Designing a minibinder against a DUF4920 domain-containing protein from Cytophagales

The surface that the binder covers on this Cytophagales DUF4920 domain-containing protein has three parts: loops rich in aromatic and charged residues, the exposed face of several strands, and a short helix. The binder is a helical miniprotein of 64 residues. Every structure and outcome here comes from prediction rather than measurement, so effects on binding are at best reasonable guesses.

Target sequence: MKKFYLALILCLFGFLFGCQEEKKESTKQVATATVYFGDEFEIKEAQSPEQLVQLLEGKDSVEVQLSGEILEVCQKKGCWMTLPLGEENLLVRFKDYGFFVPKDAAGKQTNMKGIARKQVIDVATLQHYAEDAGKSAEEIAAITEDQVKYTFEASGVTIQ

Starting design: DEERENFKRFVSDWSEKDYEEMRKAFKNDDYRKARKIFKKNQGLDLYKEADEEMFDFFEKFFRQ

Modelled complex:
């Protein structure tokens, strides 16, 4: 009778060993191919979106290369995308809408060549936007300052 | 011209109903309706993003 219980313990031990098949997956970075959209360009020293504030100090526009992680892509046909810019997103549109990017590009790295612009949106315009959005009179009246917004017109984009 | 061909490609997947409603919205200066149709077809909330350049491109060709 005592030998029978020993065989049962060995079976349980073998079953527990099978439950540890999960090895830590080696975090190998998947090799990515660089794909060009729009104009081809030589990838050079790229700026981050956050640097646009300084680059556009005293200017309305600057020609620049940007790099960063793509946050969102238009799910209709890839006709716009966004990159992070502090608490807000940098909207990227494509020159003359002559090219689109893949709808599944979010999370991938991009290099872009193009024109960054600084736009000042005055209080009256912001209030009209809020009215068009159906905001309350109190919400509209709370809009008291002009907004500075940055945009980017890409003539060429890489995605990796 | 090149811009017109790009516009045609840009709106090529819009329903005919939405295309005609967009033309009517601009004819009537109904910018609230025009922005709703734009968001439906492009997935961008222009109120939040305030990108007038993209909107103005569409307005240019829808008013022709």
């Amino acid at each position: 009778m005592k030998k029978f219980y020993l065989a049962l313990i060995l079976c349980l031990f073998g079953f527990l060993f099978g439950c540890q098949e999960e090895k830590k997956e080696s975090t190998k970075q998947v090799a990515t191919a660089t794909v060009y959209f729009g104009d081809e360009f030589e990838i050079k020293e790229a700026q981050s979106p956050e640097q646009l504030v300084q680059l556009l100090e005293g200017k309305d526009s600057v020609e620049v290369q940007l790099s960063g992680e793509i946050l969102e892509v238009c799910q209709k046909k890839g006709c716009w995308m966004t990159l992070p810019l502090g608490e807000e997103n940098l909207l990227v549109r494509f020159k003359d809408y002559g090219f689109f990017v893949p709808k599944d590009a979010a999370g991938k790295q991009t290099n872009m060549k193009g024109i960054a612009r600084k736009q000042v949106i005055d209080v009256a315009t912001l209030q009209h936007y809020a009215e068009d959005a159906g905001k309350s009179a109190e919400e509209i009246a709370a809009i008291t300052e002009d907004q500075v917004k940055y945009t980017f017109e890409a003539s060429g984009v890489t995605i990796q | 011209d090149e811009e017109r061909e790009n516009f045609k490609r840009f709106v090529s997947d819009w329903s005919e109903k939405d295309y005609e409603e967009m033309r009517k919205a601009f004819k009537n200066d109904d910018y609230r309706k025009a922005r709703k149709i734009f968001k439906k077809n492009q997935g961008l909330d222009l109120y939040k993003e305030a990108d007038e350049e993209m909107f103005d491109f569409f307005e240019k060709f829808f008013r022709q």

Each trial is compared with the working design, the best so far. Edited positions belong to the binder, and their contact partners to the target.

1. R35V+F57M ranks about level with the starting design. R35, in helix 3, only grazes Y129 and D132, and valine makes no lasting contact. In helix 4, methionine lies against Y97 as phenylalanine did. Binder F7 gains contact with Y97 while R9 and M54 lose theirs, and neither edit is kept.

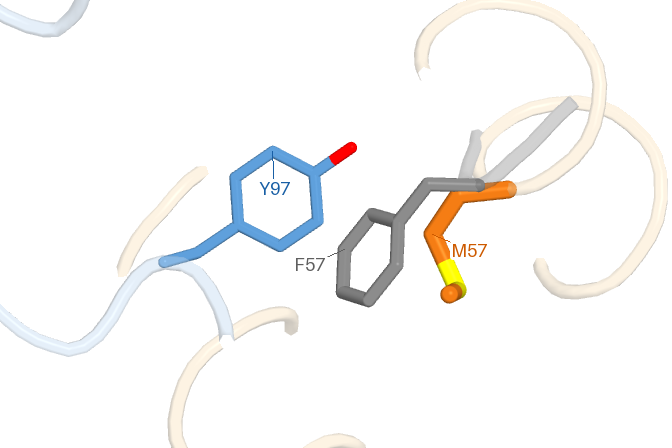
F57M beside target Y97, with the old side chain gray, the new one orange and target residues blue. Here and below, any dashes link polar atoms that lie close in one sampled model; a bond that most other predictions lack is treated as absent in the text.

2. With Q42V+E53D, predicted affinity increases. Position 42, in helix 3, hydrogen-bonds to W80 through its backbone before and after. In helix 4, the shorter aspartate preserves glutamate's packing and salt bridge with R93 and adds a hydrogen bond to Y97. That bond may help, but the edits cannot be credited separately. Both enter the working design.

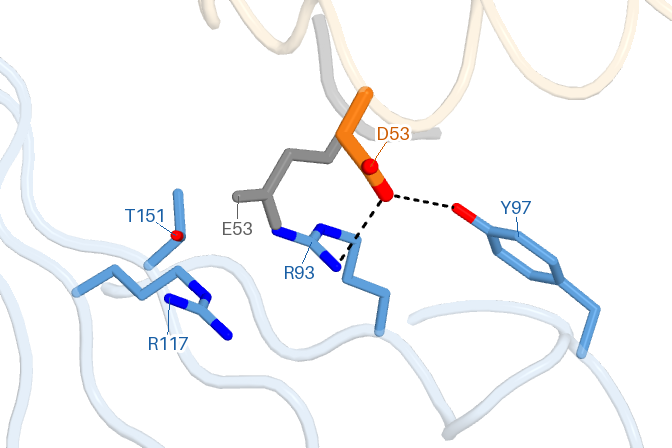
E53D with target R93, Y97, R117 and T151.

3. G43N ranks far lower. The loop glycine lies just within reach of K76 and W80, and with asparagine the binder cannot be placed reliably. Glycine fits tight spaces and unusual backbone angles, either of which may matter here. G43 stays.

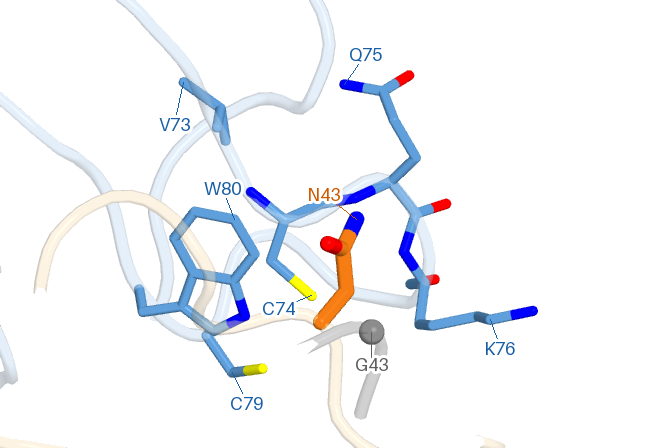
G43N, laid onto the earlier pose, near target K76, C79 and W80.

4. The modelled interface deteriorates sharply with V42T, which is discarded. The backbone of V42 bonds to W80, whereas the threonine variant has no dependable binding pose. Threonine resembles valine in shape, and polar glutamine served here earlier, so neither size nor polarity alone explains the result.

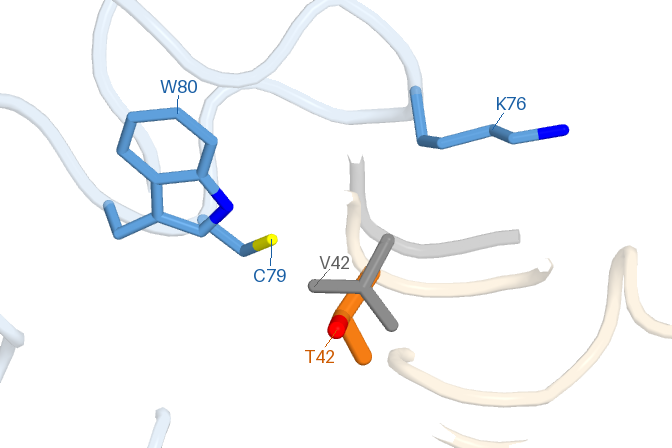
V42T with target K76, C79 and W80.

5. F10R lowers predicted affinity. In helix 1, F10 rests against C79, Y97 and F100, and its backbone bonds to K77. Arginine retains the packing and bonds to the backbone of Y97 and F99, while binder M54 gains contact with W80, but the K77 bond disappears. This largely nonpolar patch probably suits a ring better than a charge, and F10 remains.

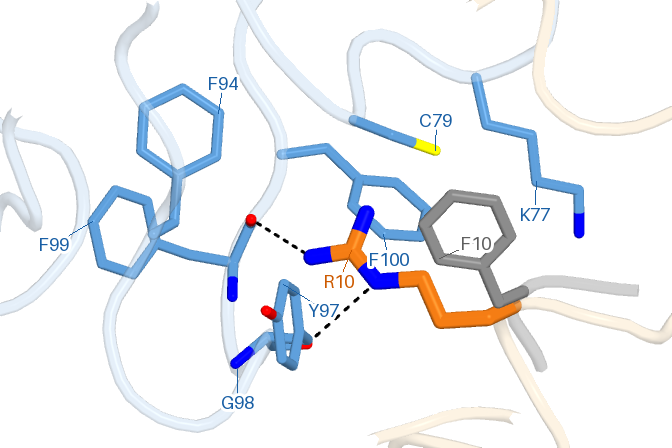
F10R among target K77, C79, Y97, F99 and F100.

6. L44Q ranks lower and is dropped. The loop leucine sits against W80 and L91, a natural hydrophobic match. With glutamine the binder's position becomes uncertain, plausibly because a polar amide covers these side chains poorly.

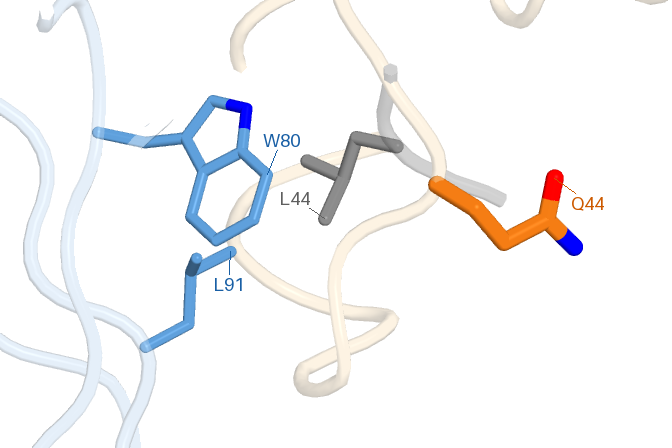
L44Q, laid onto the earlier pose, beside target W80 and L91.

7. Predicted affinity decreases steeply with N6F. From helix 1, N6 hydrogen-bonds to the backbone of D96 and leans on Y97. Phenylalanine is bulkier and cannot supply that bond, which may be why no convincing complex emerges. N6 is retained.

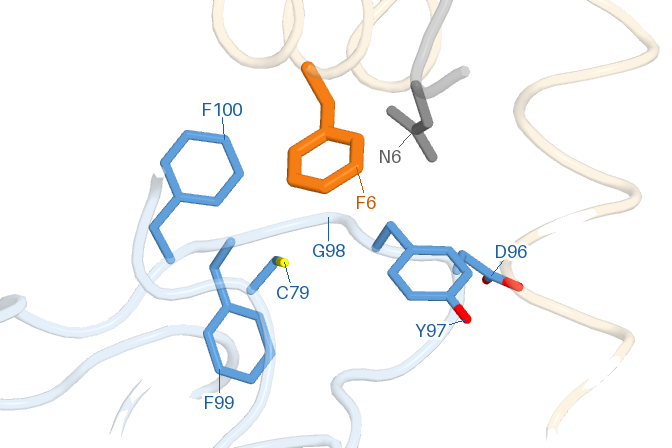
N6F near target D96, Y97 and G98.

8. E49V+E52Y leaves the ranking essentially unchanged. In the loop before helix 4, valine packs against L91, where E49 only brushed L91 and K149. In helix 4, tyrosine gives up the hydrogen bond and packing that E52 made with Y129, and binder A50 also loses Y129. Gain and loss may cancel, and the pair is set aside.

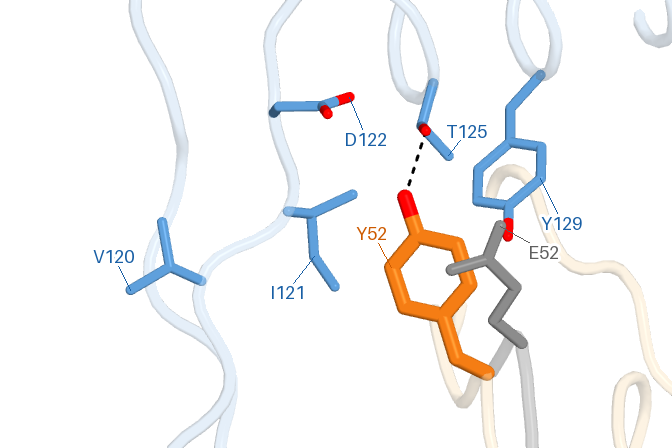
E52Y near target I121, T125 and Y129.

9. R32V makes little difference to predicted affinity. The helix 3 arginine lies against D132 and G134. Valine keeps only the D132 contact, and binder A50 loses Y129. The positive charge seems dispensable here, but the working design stays as it is.

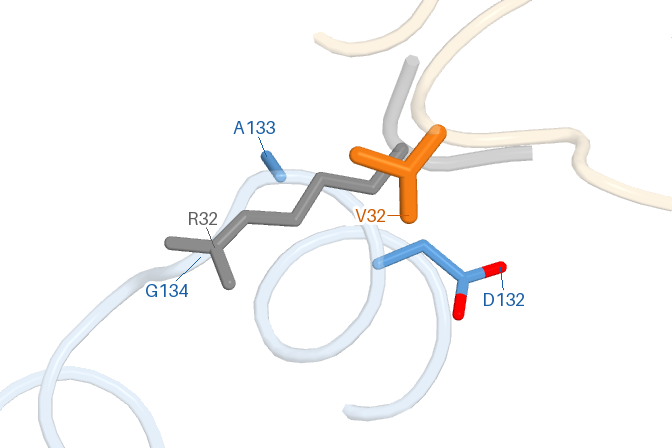
R32V with target D132, A133 and G134.

10. With L44R the modelled interface deteriorates. Arginine still reaches W80 and L91, but binder A50 loses Y129 and binder D51 loses its salt bridge with R93. Together with the glutamine result, this suggests that the patch prefers a nonpolar partner. Leucine stays.

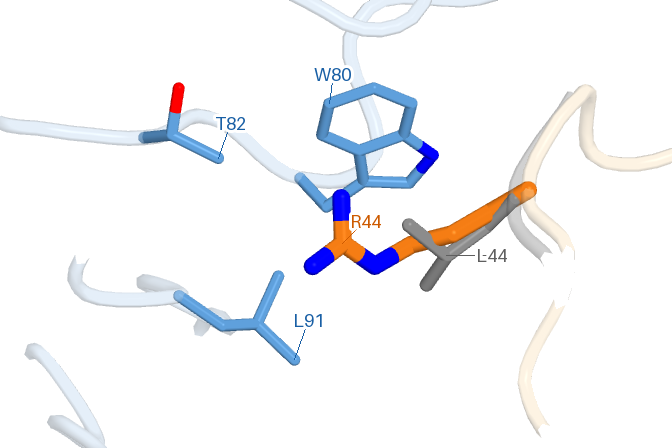
L44R with target W80, T82 and L91.

11. D13N+F57K ranks lower and is not kept. D13, in the loop after helix 1, packs and forms a salt bridge with K77, while F57 rests on Y97. The variant removes the first charge, puts a charge in place of the ring, and has no well-defined pose. Either edit could be responsible.

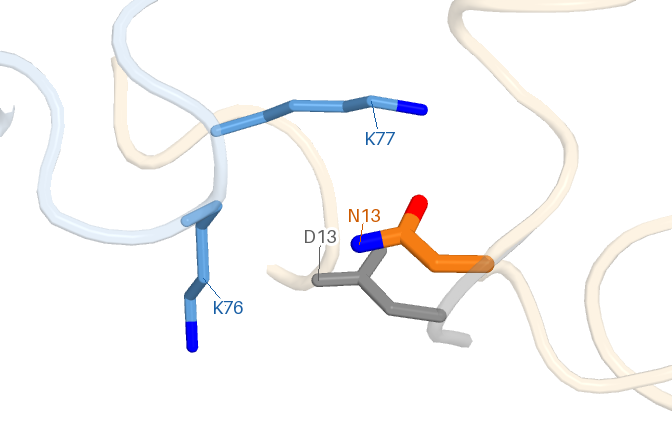
D13N beside target K76 and K77.

12. D13P brings a large decrease in predicted affinity, so aspartate remains. Proline cannot pair with K77 and also constrains the loop backbone. The binder's placement becomes unreliable, and this trial cannot separate the two possible causes.

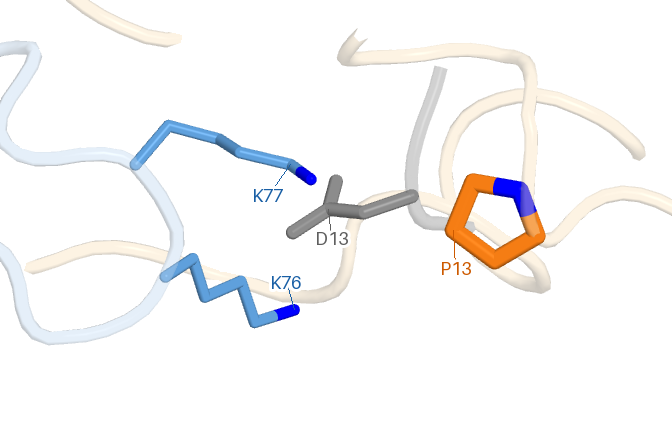
D13P beside target K76 and K77.

13. N6L ranks below the working design and is dropped. Like phenylalanine, leucine cannot reproduce the hydrogen bond to the D96 backbone, and the pose is again uncertain. Two hydrophobic replacements now suggest that this position needs its polar amide.

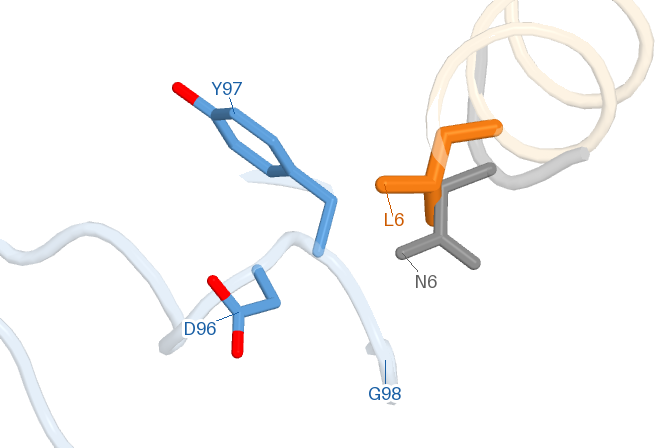
N6L with target D96, Y97 and G98.

14. Under D13S the modelled interface deteriorates greatly. The salt bridge with K77 is no longer possible, and no trustworthy pose remains. Serine is small, polar and free of proline's constraint, so the missing negative charge is the likeliest cause common to the variants here. D13 stays.

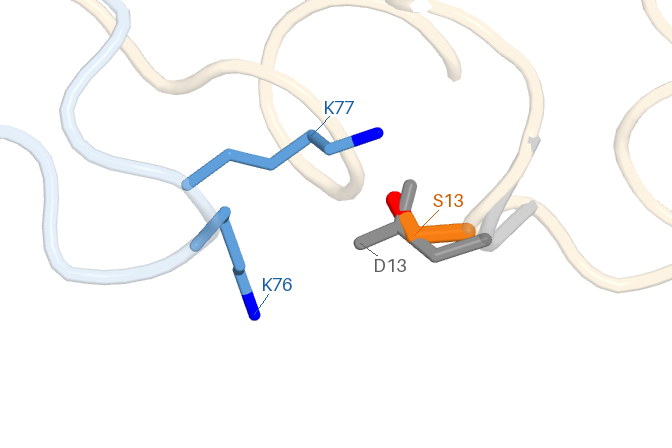
D13S, laid onto the earlier pose, beside target K76 and K77.

15. E49N raises predicted affinity substantially. Where glutamate hardly engaged L91 and K149, the shorter, neutral asparagine hydrogen-bonds to N89 on a target strand. Helix 3 also gains contacts, with R32 forming a salt bridge to E131 and R35 settling on H128 and Y129, although binder E52 stops packing on Y129. The benefit may therefore combine the new bond with a wider adjustment. This becomes the working design.

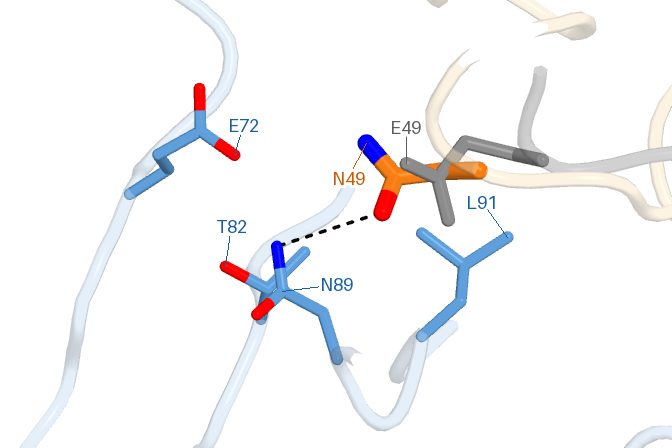
E49N with target E72, T82, N89 and L91.

16. D53Y ranks higher and is carried forward. In the working design, D53 packs and forms a salt bridge with R93 and hydrogen-bonds to Q119. Tyrosine gives up both polar interactions but lies across R93, R117, Q119 and T151. Broad coverage of these strand residues appears to be worth more than the charge pair.

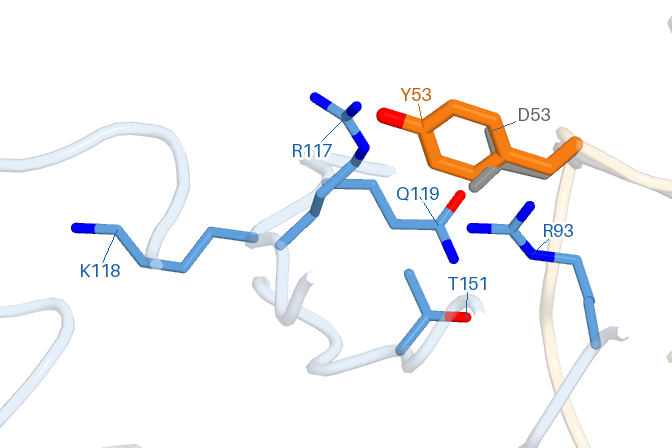
D53Y against target R93, R117, Q119 and T151.

17. The ranking falls a long way with R32Y. Arginine now makes only slight contact with D132, whereas tyrosine packs on D132 and A133. Binder D13, Y47 and D51 gain contacts, but R35 loses H128 and Y129, and F10 stops packing on K77. Since valine was tolerated earlier, the bulky ring may be shifting the binder unfavorably. R32 is retained.

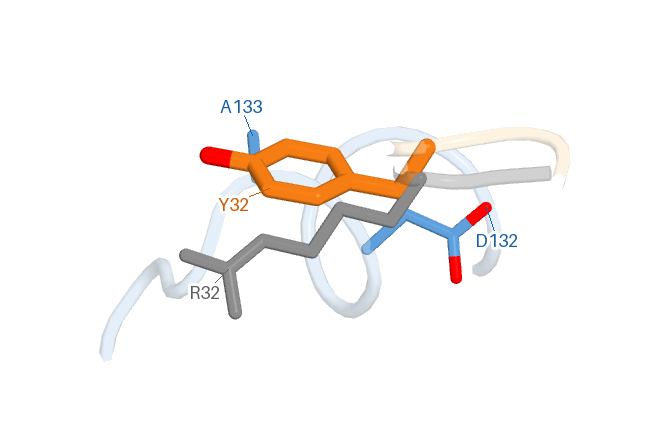
R32Y beside target D132 and A133.

18. With R9E+Y47N, predicted affinity drops markedly. In helix 1, glutamate trades R9's bond to the Y97 backbone for a salt bridge and backbone bond with K77 and packing on F100. Binder S12 and D13 also gain K77 contacts, but F10 loses both K77 and F100. In the loop, Y47 covered Y129, A130, A133 and K135, and asparagine holds none of them. Either disruption could explain the fall, and neither edit is kept.

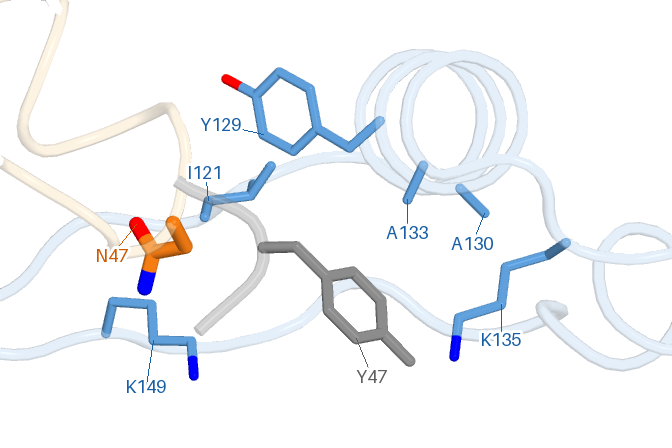
Y47N near target Y129, A130, A133 and K135.

The best design is that of trial 16, which differs from the start by Q42V+E49N+E53Y. It ranks far higher than the starting design, and its interface is predicted with confidence.

Final design: DEERENFKRFVSDWSEKDYEEMRKAFKNDDYRKARKIFKKNVGLDLYKNADEYMFDFFEKFFRQ

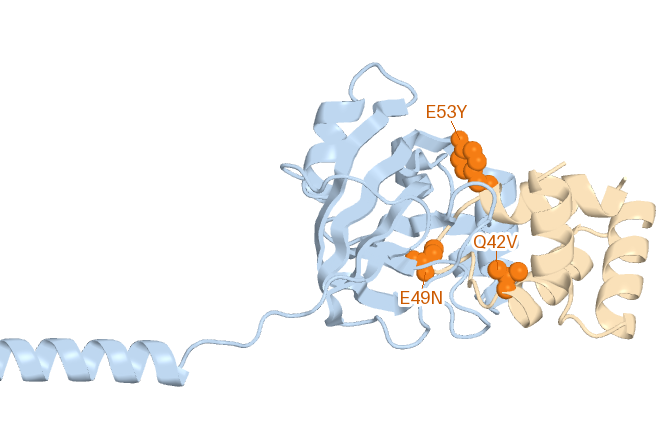
The final complex, with the target pale blue, the binder pale orange and side chains that differ from the start as orange spheres.

Against the target's loops, the predictions favor a binder with an amide at position 6 for the D96 backbone, an aromatic ring at 10 for C79, Y97 and F100, and an acid at 13 for K77. They also favor valine over threonine at 42, glycine at 43, and a hydrophobic side chain at 44 for W80 and L91. Over the strands, they prefer asparagine at 49, bonding to N89, and tyrosine at 53, spanning R93, R117, Q119 and T151. Binder Y47 covers the target helix and F57 rests on Y97, although both were changed only alongside other edits.

The predictions weigh against hydrophobic replacements at 6, arginine at 10, loss of the acid at 13, polar or charged side chains at 44, and tyrosine at 32. New contacts tend not to pay when they displace established ones.